Target, an MxaD family protein from Bacteroidota (possibly a single domain of it): MGNVSVTKSINVSAQSAWEELSSFKGIENYSPIAKSVTTGEGTGATRVCTMPDGAEIDEILNKVDNDNMHFQYAINSEPFPVTGYVSDVKVKPTGDNSCEITWACTYNSAEEVEANMNGLFGGFYNLIIDGLEGHLN

Starting binder, a nanobody (VHH) of 119 residues: QLQLVETGGGLVKPGGSLRLSCVVSGFPLRFYPMAWVRQAPGKELEWVSSIDSFIGITYYEDSVKGRFTISTDNAKNTLYLQMSSLKPEDTAVYYCARLEYFSNAIDYWGQGTQVTVSS

Computed backbone of the complex, before any changes:
């Protein structure tokens, strides 16, 4: 079982970060994703992300907890050599204009690809969090 | 089972062009950072260019910037290096390499293809 967790502090308010992330929209504005299309709102919403290489990633929002600033999503793992991908994203206030974001996932894969997938997902989460800080500042 | 096979090398005059190909089997290229590295006679291995095709980012060593272009065709599982304005200093064996995502260390590489730039 693969397990990735990236935690970073950024200089944006928790509320601003949460609103942007939990909308499940516009991720292309702060990540390497080329295009995204969201259908629905809140739990059960879906998002199709198109990567620069043309891969499409279908995502579904499993739950949204606004009180704890936590959402969980799953992805269609057909483009990735993984199954059972579930990601949890949490925002924690650390000041009036600062927060801590934890972006984590679990998944299953063959042992020989696990290290690479951990690197790909972890690197991607780092880029999203840094991009979000740049986008909102 | 994992194979990286380079082709496209040869003898070319200064100012000429070559396109190197690397056909990859045993893993889906799109999920791995890939690189071209080279070794000239009597010299250490030199990084030339790398690509993360999944997120669309490319990197180039300063001496080849503007002359070389790295690219992929993920449907064909193939990595390319388009080389133009070749110089005698570009003479080397060119290797296709798969990188570890975190460390950028080479975990697999091919047999190489010889590029010779000479009058």
């Amino acid at each position: 079982m693969g397990n990735v967790s990236v935690t970073k502090s950024i200089n944006v308010s928790a509320q601003s970060a949460w609103e942007e992330l939990s909308s499940f929209k516009g991720i292309e504005n702060y990540s390497p994703i080329a295009k995204s299309v969201t259908t629905g709102e809140g739990t059960g919403a879906t998002r199709v992300c198109t990567m620069p290489d043309g891969a499409e990633i279908d995502e579904i929002l499993n739950k949204v907890d606004n009180d704890n600033m936590h959402f969980q999503y799953a992805i269609n793992s057909e483009p990735f050599p993984v199954t059972g991908y579930v990601s949890d994203v949490k925002v924690k206030p650390t000041g009036d204009n600062s927060c801590e974001i934890t972006w984590a996932c679990t998944y299953n894969s063959a042992e020989e690809v696990e290290a690479n997938m951990n690197g790909l997902f972890g690197g991607f989460y780092n880029l999203i969090i840094d991009g979000l800080e740049g986008h909102l500042n | 089972q994992l194979q990286l096979v380079e082709t496209g090398g040869g003898l070319v005059k200064p100012g000429g062009s070559l396109r190197l190909s690397c056909v990859v089997s045993g893993f889906p290229l799109r999920f791995y950072p890939m690189a071209w590295v080279r070794q000239a006679p009597g010299k250490e291995l030199e990084w030339v260019s790398s690509i993360d095709s999944f997120i669309g980012i490319t990197y180039y060593e300063d001496s080849v910037k503007g002359r070389f272009t790295i690219s992929t065709d993920n449907a064909k599982n193939t990595l390319y290096l388009q080389m133009s304005s070749l110089k005698p200093e570009d003479t080397a064996v060119y290797y296709c390499a798969r990188l570890e995502y975190f460390s950028n260390a080479i975990d697999y590489w091919g047999q190489g293809t010889q590029v010779t730039v000479s009058s």

The site is largely nonpolar. It joins a helical stretch of the target, including N116, G119, L120, F124 and L127, to the strand residue M51 and the loop residues P32, D53, P79, F80 and P81. Numbering is sequential along each chain and follows no antibody scheme. All structures and effects on binding are computed rather than measured.

In the starting binder, R30 of CDR1 forms a salt bridge with target D53, to which framework N74 also hydrogen-bonds. Binder F31 lies against target P79, F80, P81 and L120 and makes a backbone hydrogen bond with target N116, on which binder Y32 rests. In CDR2, F54 meets target M51, F80 and L120, and I55 meets target P32 and F124. From CDR3, Y101 covers target G119 and L120. Each step modifies the current lead, the best binder design so far.

Step 1 introduces D52Q, S53P, F54L and F102I. Of the replaced residues, F54 sits against target M51, F80 and L120, S53 grazes target D53, and the other two have no lasting contact. The variant is predicted to bind better and becomes the current lead. L54 keeps the same partners, P53 still grazes target D53, I102 just reaches target G119, and Q52 stays clear. Leucine may fit the nonpolar patch more easily than a rigid ring, and proline may stiffen CDR2, but no single substitution can be credited.

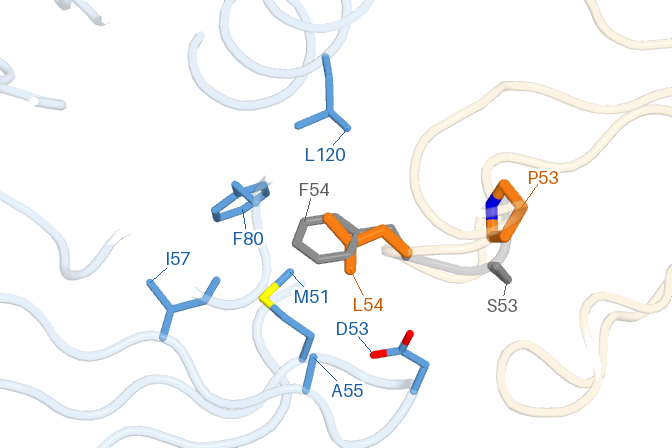
F54L and S53P beside target M51, D53, F80 and L120, with old side chains in gray, new ones in orange and target residues in blue. Only one of the repeated predictions is pictured each time, with dashes for its possible hydrogen bonds; the discussion ignores those that don't recur across predictions.

Step 2 combines R30S, Y32R, I57D and I102F. In the current lead, R30 pairs with target D53, Y32 rests on target N116, binder I57 lies on target L127, and I102 brushes target G119. Predicted binding is much weaker, and the variant cannot be placed reliably on the target. Its new contacts are therefore unknown, though losing a salt bridge, losing an aromatic ring and bringing a carboxylate up to a leucine are all plausible costs.

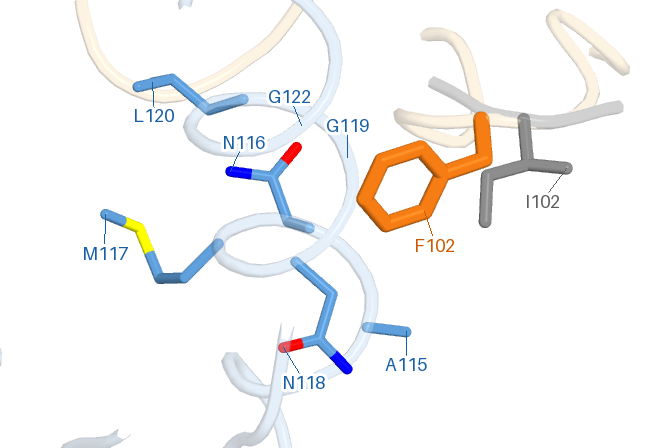
I102F, with the variant laid onto the earlier design's pose, near target N116, N118, G119 and L120.

Step 3 makes I55L alone, at a residue touching target P32 and F124. The prediction is essentially unchanged, and the current lead keeps I55. Leucine reaches the same target residues, which suggests that this surface accepts an aliphatic side chain of this size with either branching pattern.

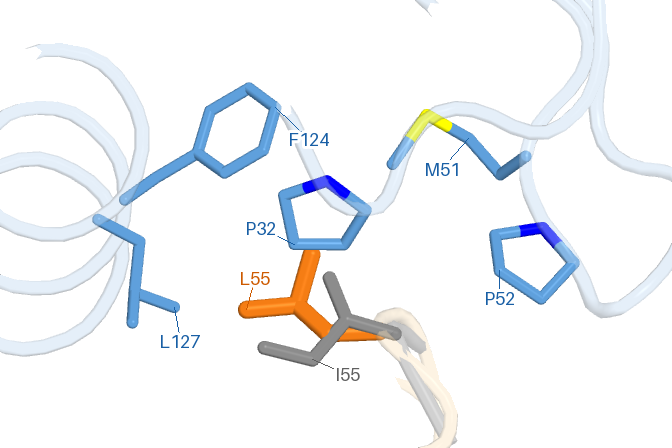
I55L near target P32, F124 and L127.

Step 4 tests P33R, L54Y, Y101G and I106F. Beforehand, P33 skims target N116, L54 contacts target M51, F80 and L120, Y101 spans target N116, G119 and L120, and I106 has no stable partner. The set is strongly disfavored by the calculation, which yields no dependable complex. Glycine removes the whole side chain that covered the helix, and tyrosine at 54 adds bulk and a hydroxyl to a nonpolar patch, so either could contribute.

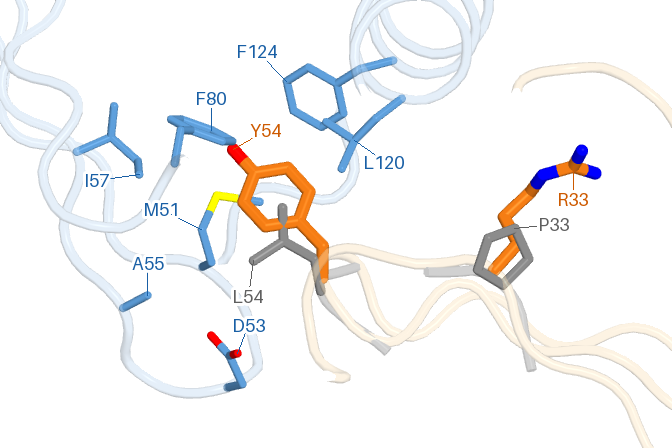
L54Y and P33R, shown with target M51, D53, F80 and L120.

Step 5 pairs L54Y and Y101G with R30Q and I55V. Besides the contacts of L54 and Y101 just described, this involves the salt bridge from R30 to target D53 and the packing of I55 against target P32 and F124. The variant comes out far behind in the prediction, with no well-defined binding mode. Suspicion falls on the two substitutions shared with step 4, although neither is isolated, and the lost charge at 30 or shorter side chain at 55 may add to the cost.

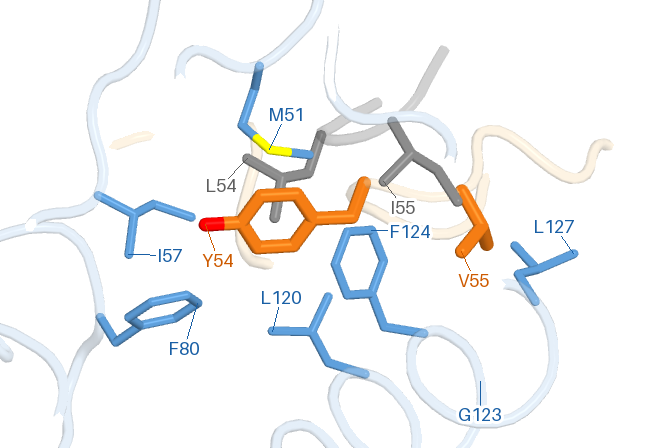
L54Y and I55V near target M51, F80, L120 and F124.

Step 6 changes only Y32, which rests on target N116, through Y32Q. This variant is predicted to bind much worse, and its position on the target becomes uncertain. Here the loss belongs to one substitution. Glutamine can form hydrogen bonds but lacks a broad, flat face, so the ring probably matters, either in covering target N116 or in supporting the shape of CDR1.

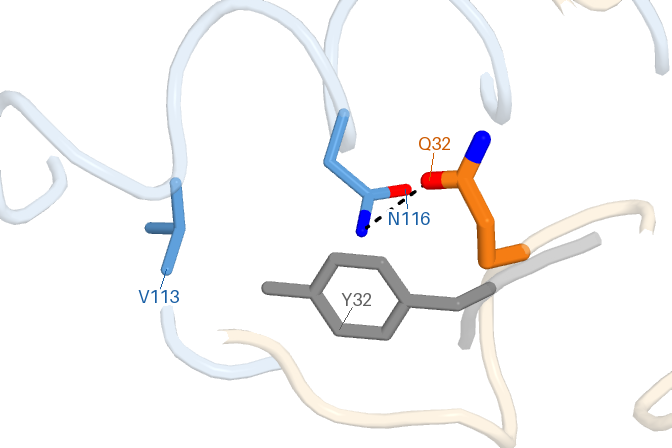
Y32Q beside target V113 and N116.

Step 7 adds P33R to the reversions Q52D, L54F and I102F. L54 lies on target M51, F80 and L120, P33 and I102 lightly touch target N116 and G119 respectively, and Q52 has no steady partner. The variant comes out about level in the prediction and is not carried forward. R33 and D52 make no lasting contact, F54 exchanges target L120 for target I57, and F102 settles against target N118 and G119. Arginine at 33 thus seems tolerable in this setting, making it a less likely cause of the result in step 4.

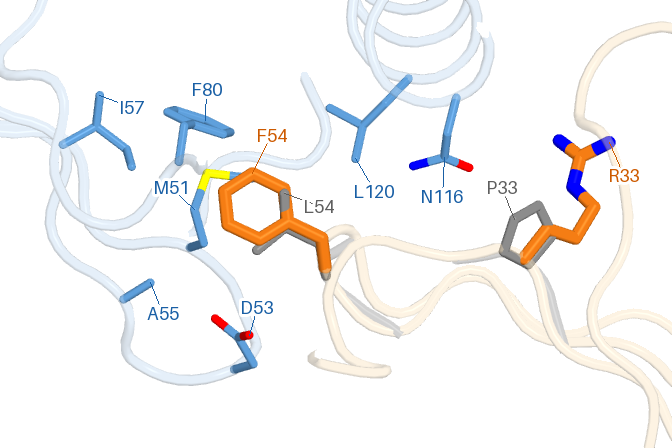
L54F and P33R with target M51, I57, F80, N116 and L120.

Step 8 brings Y32R, L54V, I55T and Y101L. All four original residues engage the target: Y32 at N116, L54 at M51, F80 and L120, I55 at P32 and F124, and Y101 at N116, G119 and L120. Predicted binding is far weaker, and no trustworthy pose emerges. Given step 6, losing Y32 could be enough, while the smaller side chains at the other positions would probably bury less nonpolar surface.

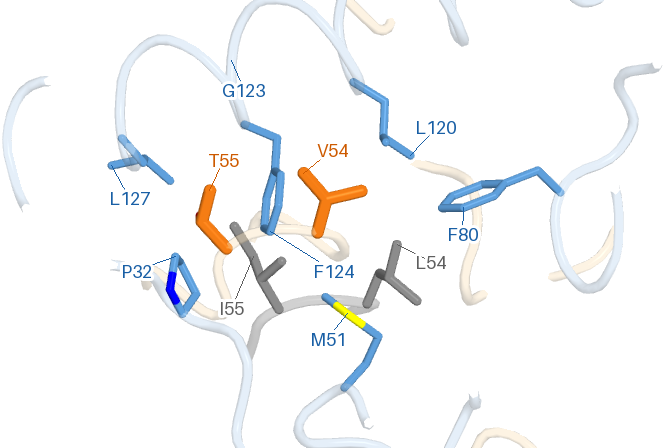
L54V and I55T, with the variant laid onto the earlier design's pose, near target P32, M51, F80, L120 and F124.

Step 9 makes T58I, at a CDR2 position with no persistent target contact. The substitution is favored by the calculation and joins the current lead. I58 does not engage the target either, and binder I55 loses its contact with target P32, so the contacts do not explain the gain. An indirect effect on the conformation of CDR2 is one possibility.

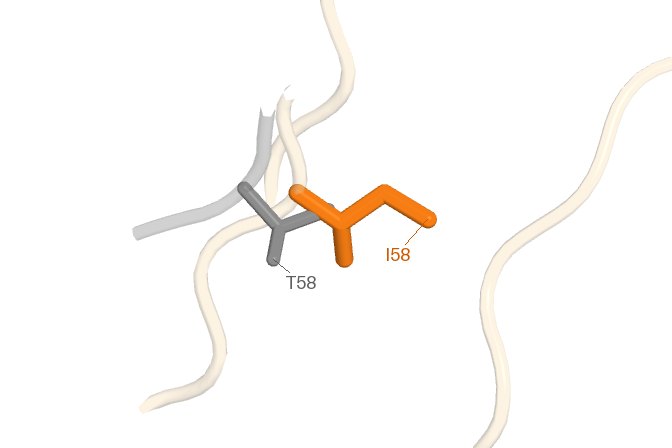
T58I, with no target residue close enough to be drawn.

Step 10 applies R30K, P33N, L54V and I102W. R30 holds the salt bridge to target D53, P33 grazes target N116, L54 sits on target M51, F80 and L120, and I102 now has no steady contact. The calculation strongly disfavors the variant and gives no reliable placement. Lysine keeps the charge but not the hydrogen-bonding geometry of arginine, and valine, also present in step 8, may be too short for the patch. The effects of asparagine and the bulky tryptophan cannot be separated from these.

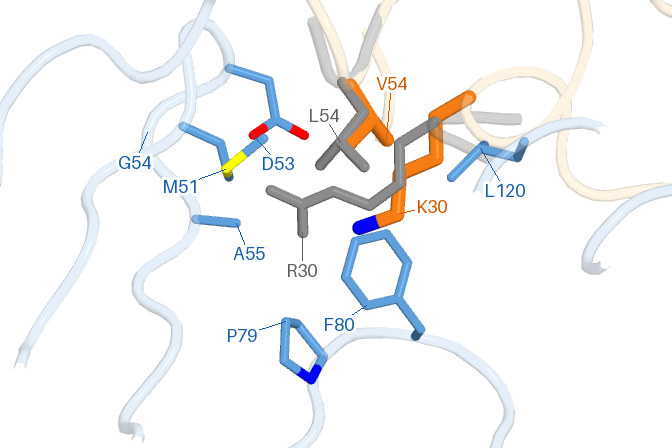
L54V and R30K near target M51, D53, F80 and L120.

Step 11 tests Y101N alone, replacing the ring that lies across target N116, G119 and L120. The variant is predicted to bind worse. N101 hydrogen-bonds to target N116, including its backbone, and still touches target G119 and L120, while binder I102 gains contact with target G119. The new hydrogen bonds probably do little more than replace bonds to water, and so fail to repay the loss of a broad ring over the helix.

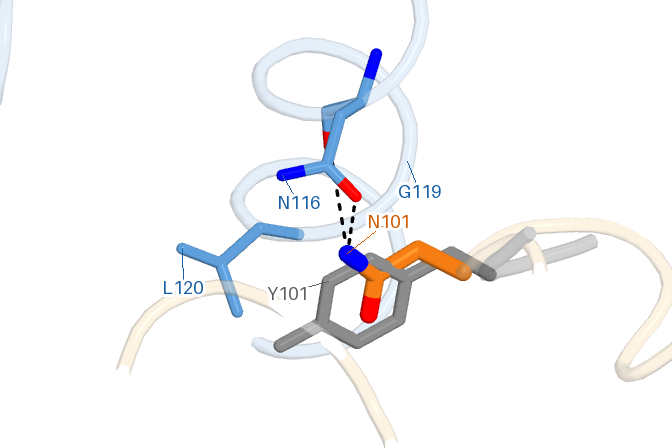
Y101N beside target N116, G119 and L120.

Step 12 combines L54F, I58T, S103T and D107E. Among these positions only L54 touches the target, at M51, F80 and L120. The variant comes out behind in the prediction. F54 keeps those partners and adds target I57, binder I55 regains target P32, and the other new residues have no steady contact. The added contacts do not account for the result, but undoing the substitution favored in step 9 is a likely contributor.

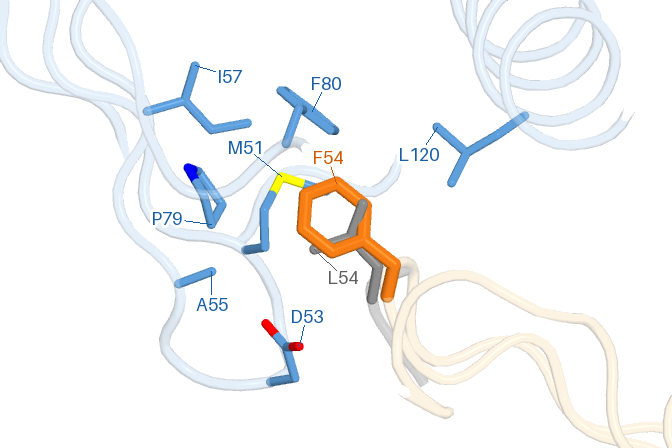
L54F among target M51, I57, F80 and L120.

Step 13 introduces P33I, I55L, N104R and D107E. P33 skims target N116, I55 rests on target F124, and N104 and D107 have no lasting partners. Predicted binding is stronger, and all four substitutions enter the current lead. L55 reaches target L120 as well as F124, and binder Q52 now contacts target L120 while L54 withdraws from it. I33, R104 and E107 make no steady contact. Repacking of CDR2 may help, but I55L alone was neutral in step 3, so the gain may depend on its companions or on I58.

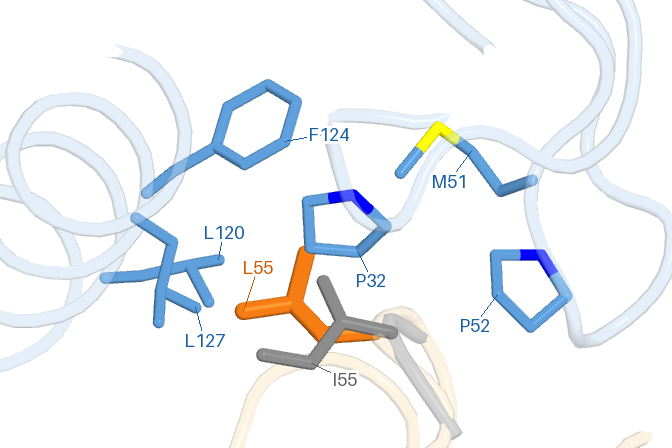
I55L with target P32, M51, L120 and F124.

Step 14 makes I33L, L54F, I58T and I102D. L54 contacts target M51 and F80, I102 brushes target G119, and I33 and I58 have no stable partners. This design falls far behind in the prediction. F54 adds target I57 and P79, and binder I57 gains target L127, but Y101 loses target L120, and L33, T58 and D102 make no lasting contact. Losing I58 again may contribute, as may a carboxylate next to Y101 that unsettles its packing.

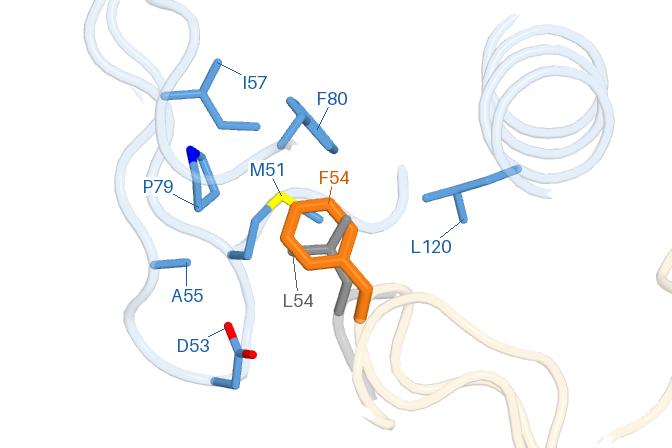
L54F near target M51, I57, P79 and F80.

Step 15 tests P53G, at a residue that only grazes target D53. Predicted binding is about the same, and the current lead retains proline. Glycine makes the same marginal contact, which suggests that the rigidity of proline matters little here.

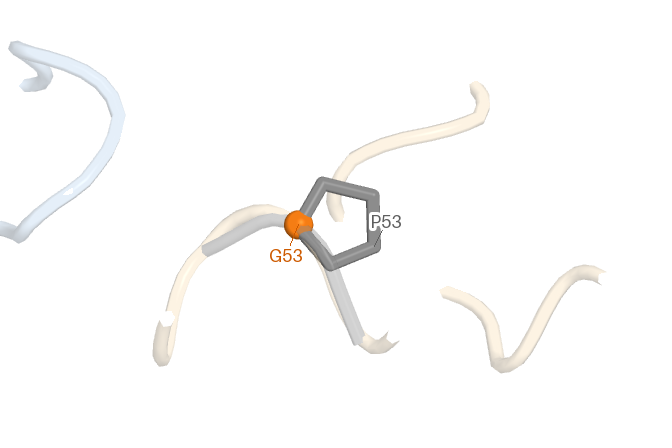
P53G, with no target residue near enough to be shown.

The best design is the one from step 13, which is predicted to bind far better than the start and has a confidently modelled interface. It carries P33I, D52Q, S53P, F54L, I55L, T58I, F102I, N104R and D107E.

Final sequence: QLQLVETGGGLVKPGGSLRLSCVVSGFPLRFYIMAWVRQAPGKELEWVSSIQPLLGIIYYEDSVKGRFTISTDNAKNTLYLQMSSLKPEDTAVYYCARLEYISRAIEYWGQGTQVTVSS

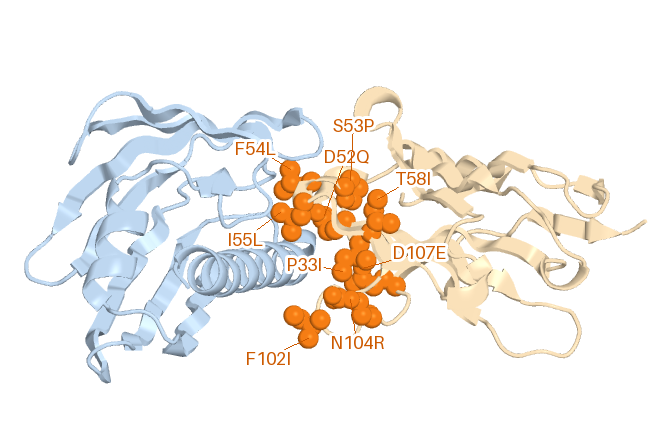
The whole final complex, with the target in pale blue, the binder in pale orange and side chains that differ from the start as orange spheres.

The predictions favor a binder that covers the nonpolar surface of target M51, F80, L120 and F124 and lays aromatic rings along the helix around target N116 and G119. Tyrosine at binder positions 32 and 101 has the clearest support, since replacing either with an amide weakens predicted binding, even when hydrogen bonds are gained. Binder F31 is central to the modelled interface, and R30 and N74 hold target D53, although F31 and N74 are never varied and R30 changes only within disfavored combinations.

In CDR2, the favored pattern is leucine at 54, leucine or isoleucine at 55, and isoleucine over threonine at 58 despite its lack of target contact. Binder Q52 adds a contact with target L120, and position 53 accepts proline or glycine. Phenylalanine at 54 can be tolerated, but its reach to other target residues comes with no predicted gain. The predictions argue against losing either tyrosine and, less certainly because the evidence comes from combinations, against replacing R30, placing valine or tyrosine at 54, or putting polar or acidic side chains at binder positions 55, 57 and 102.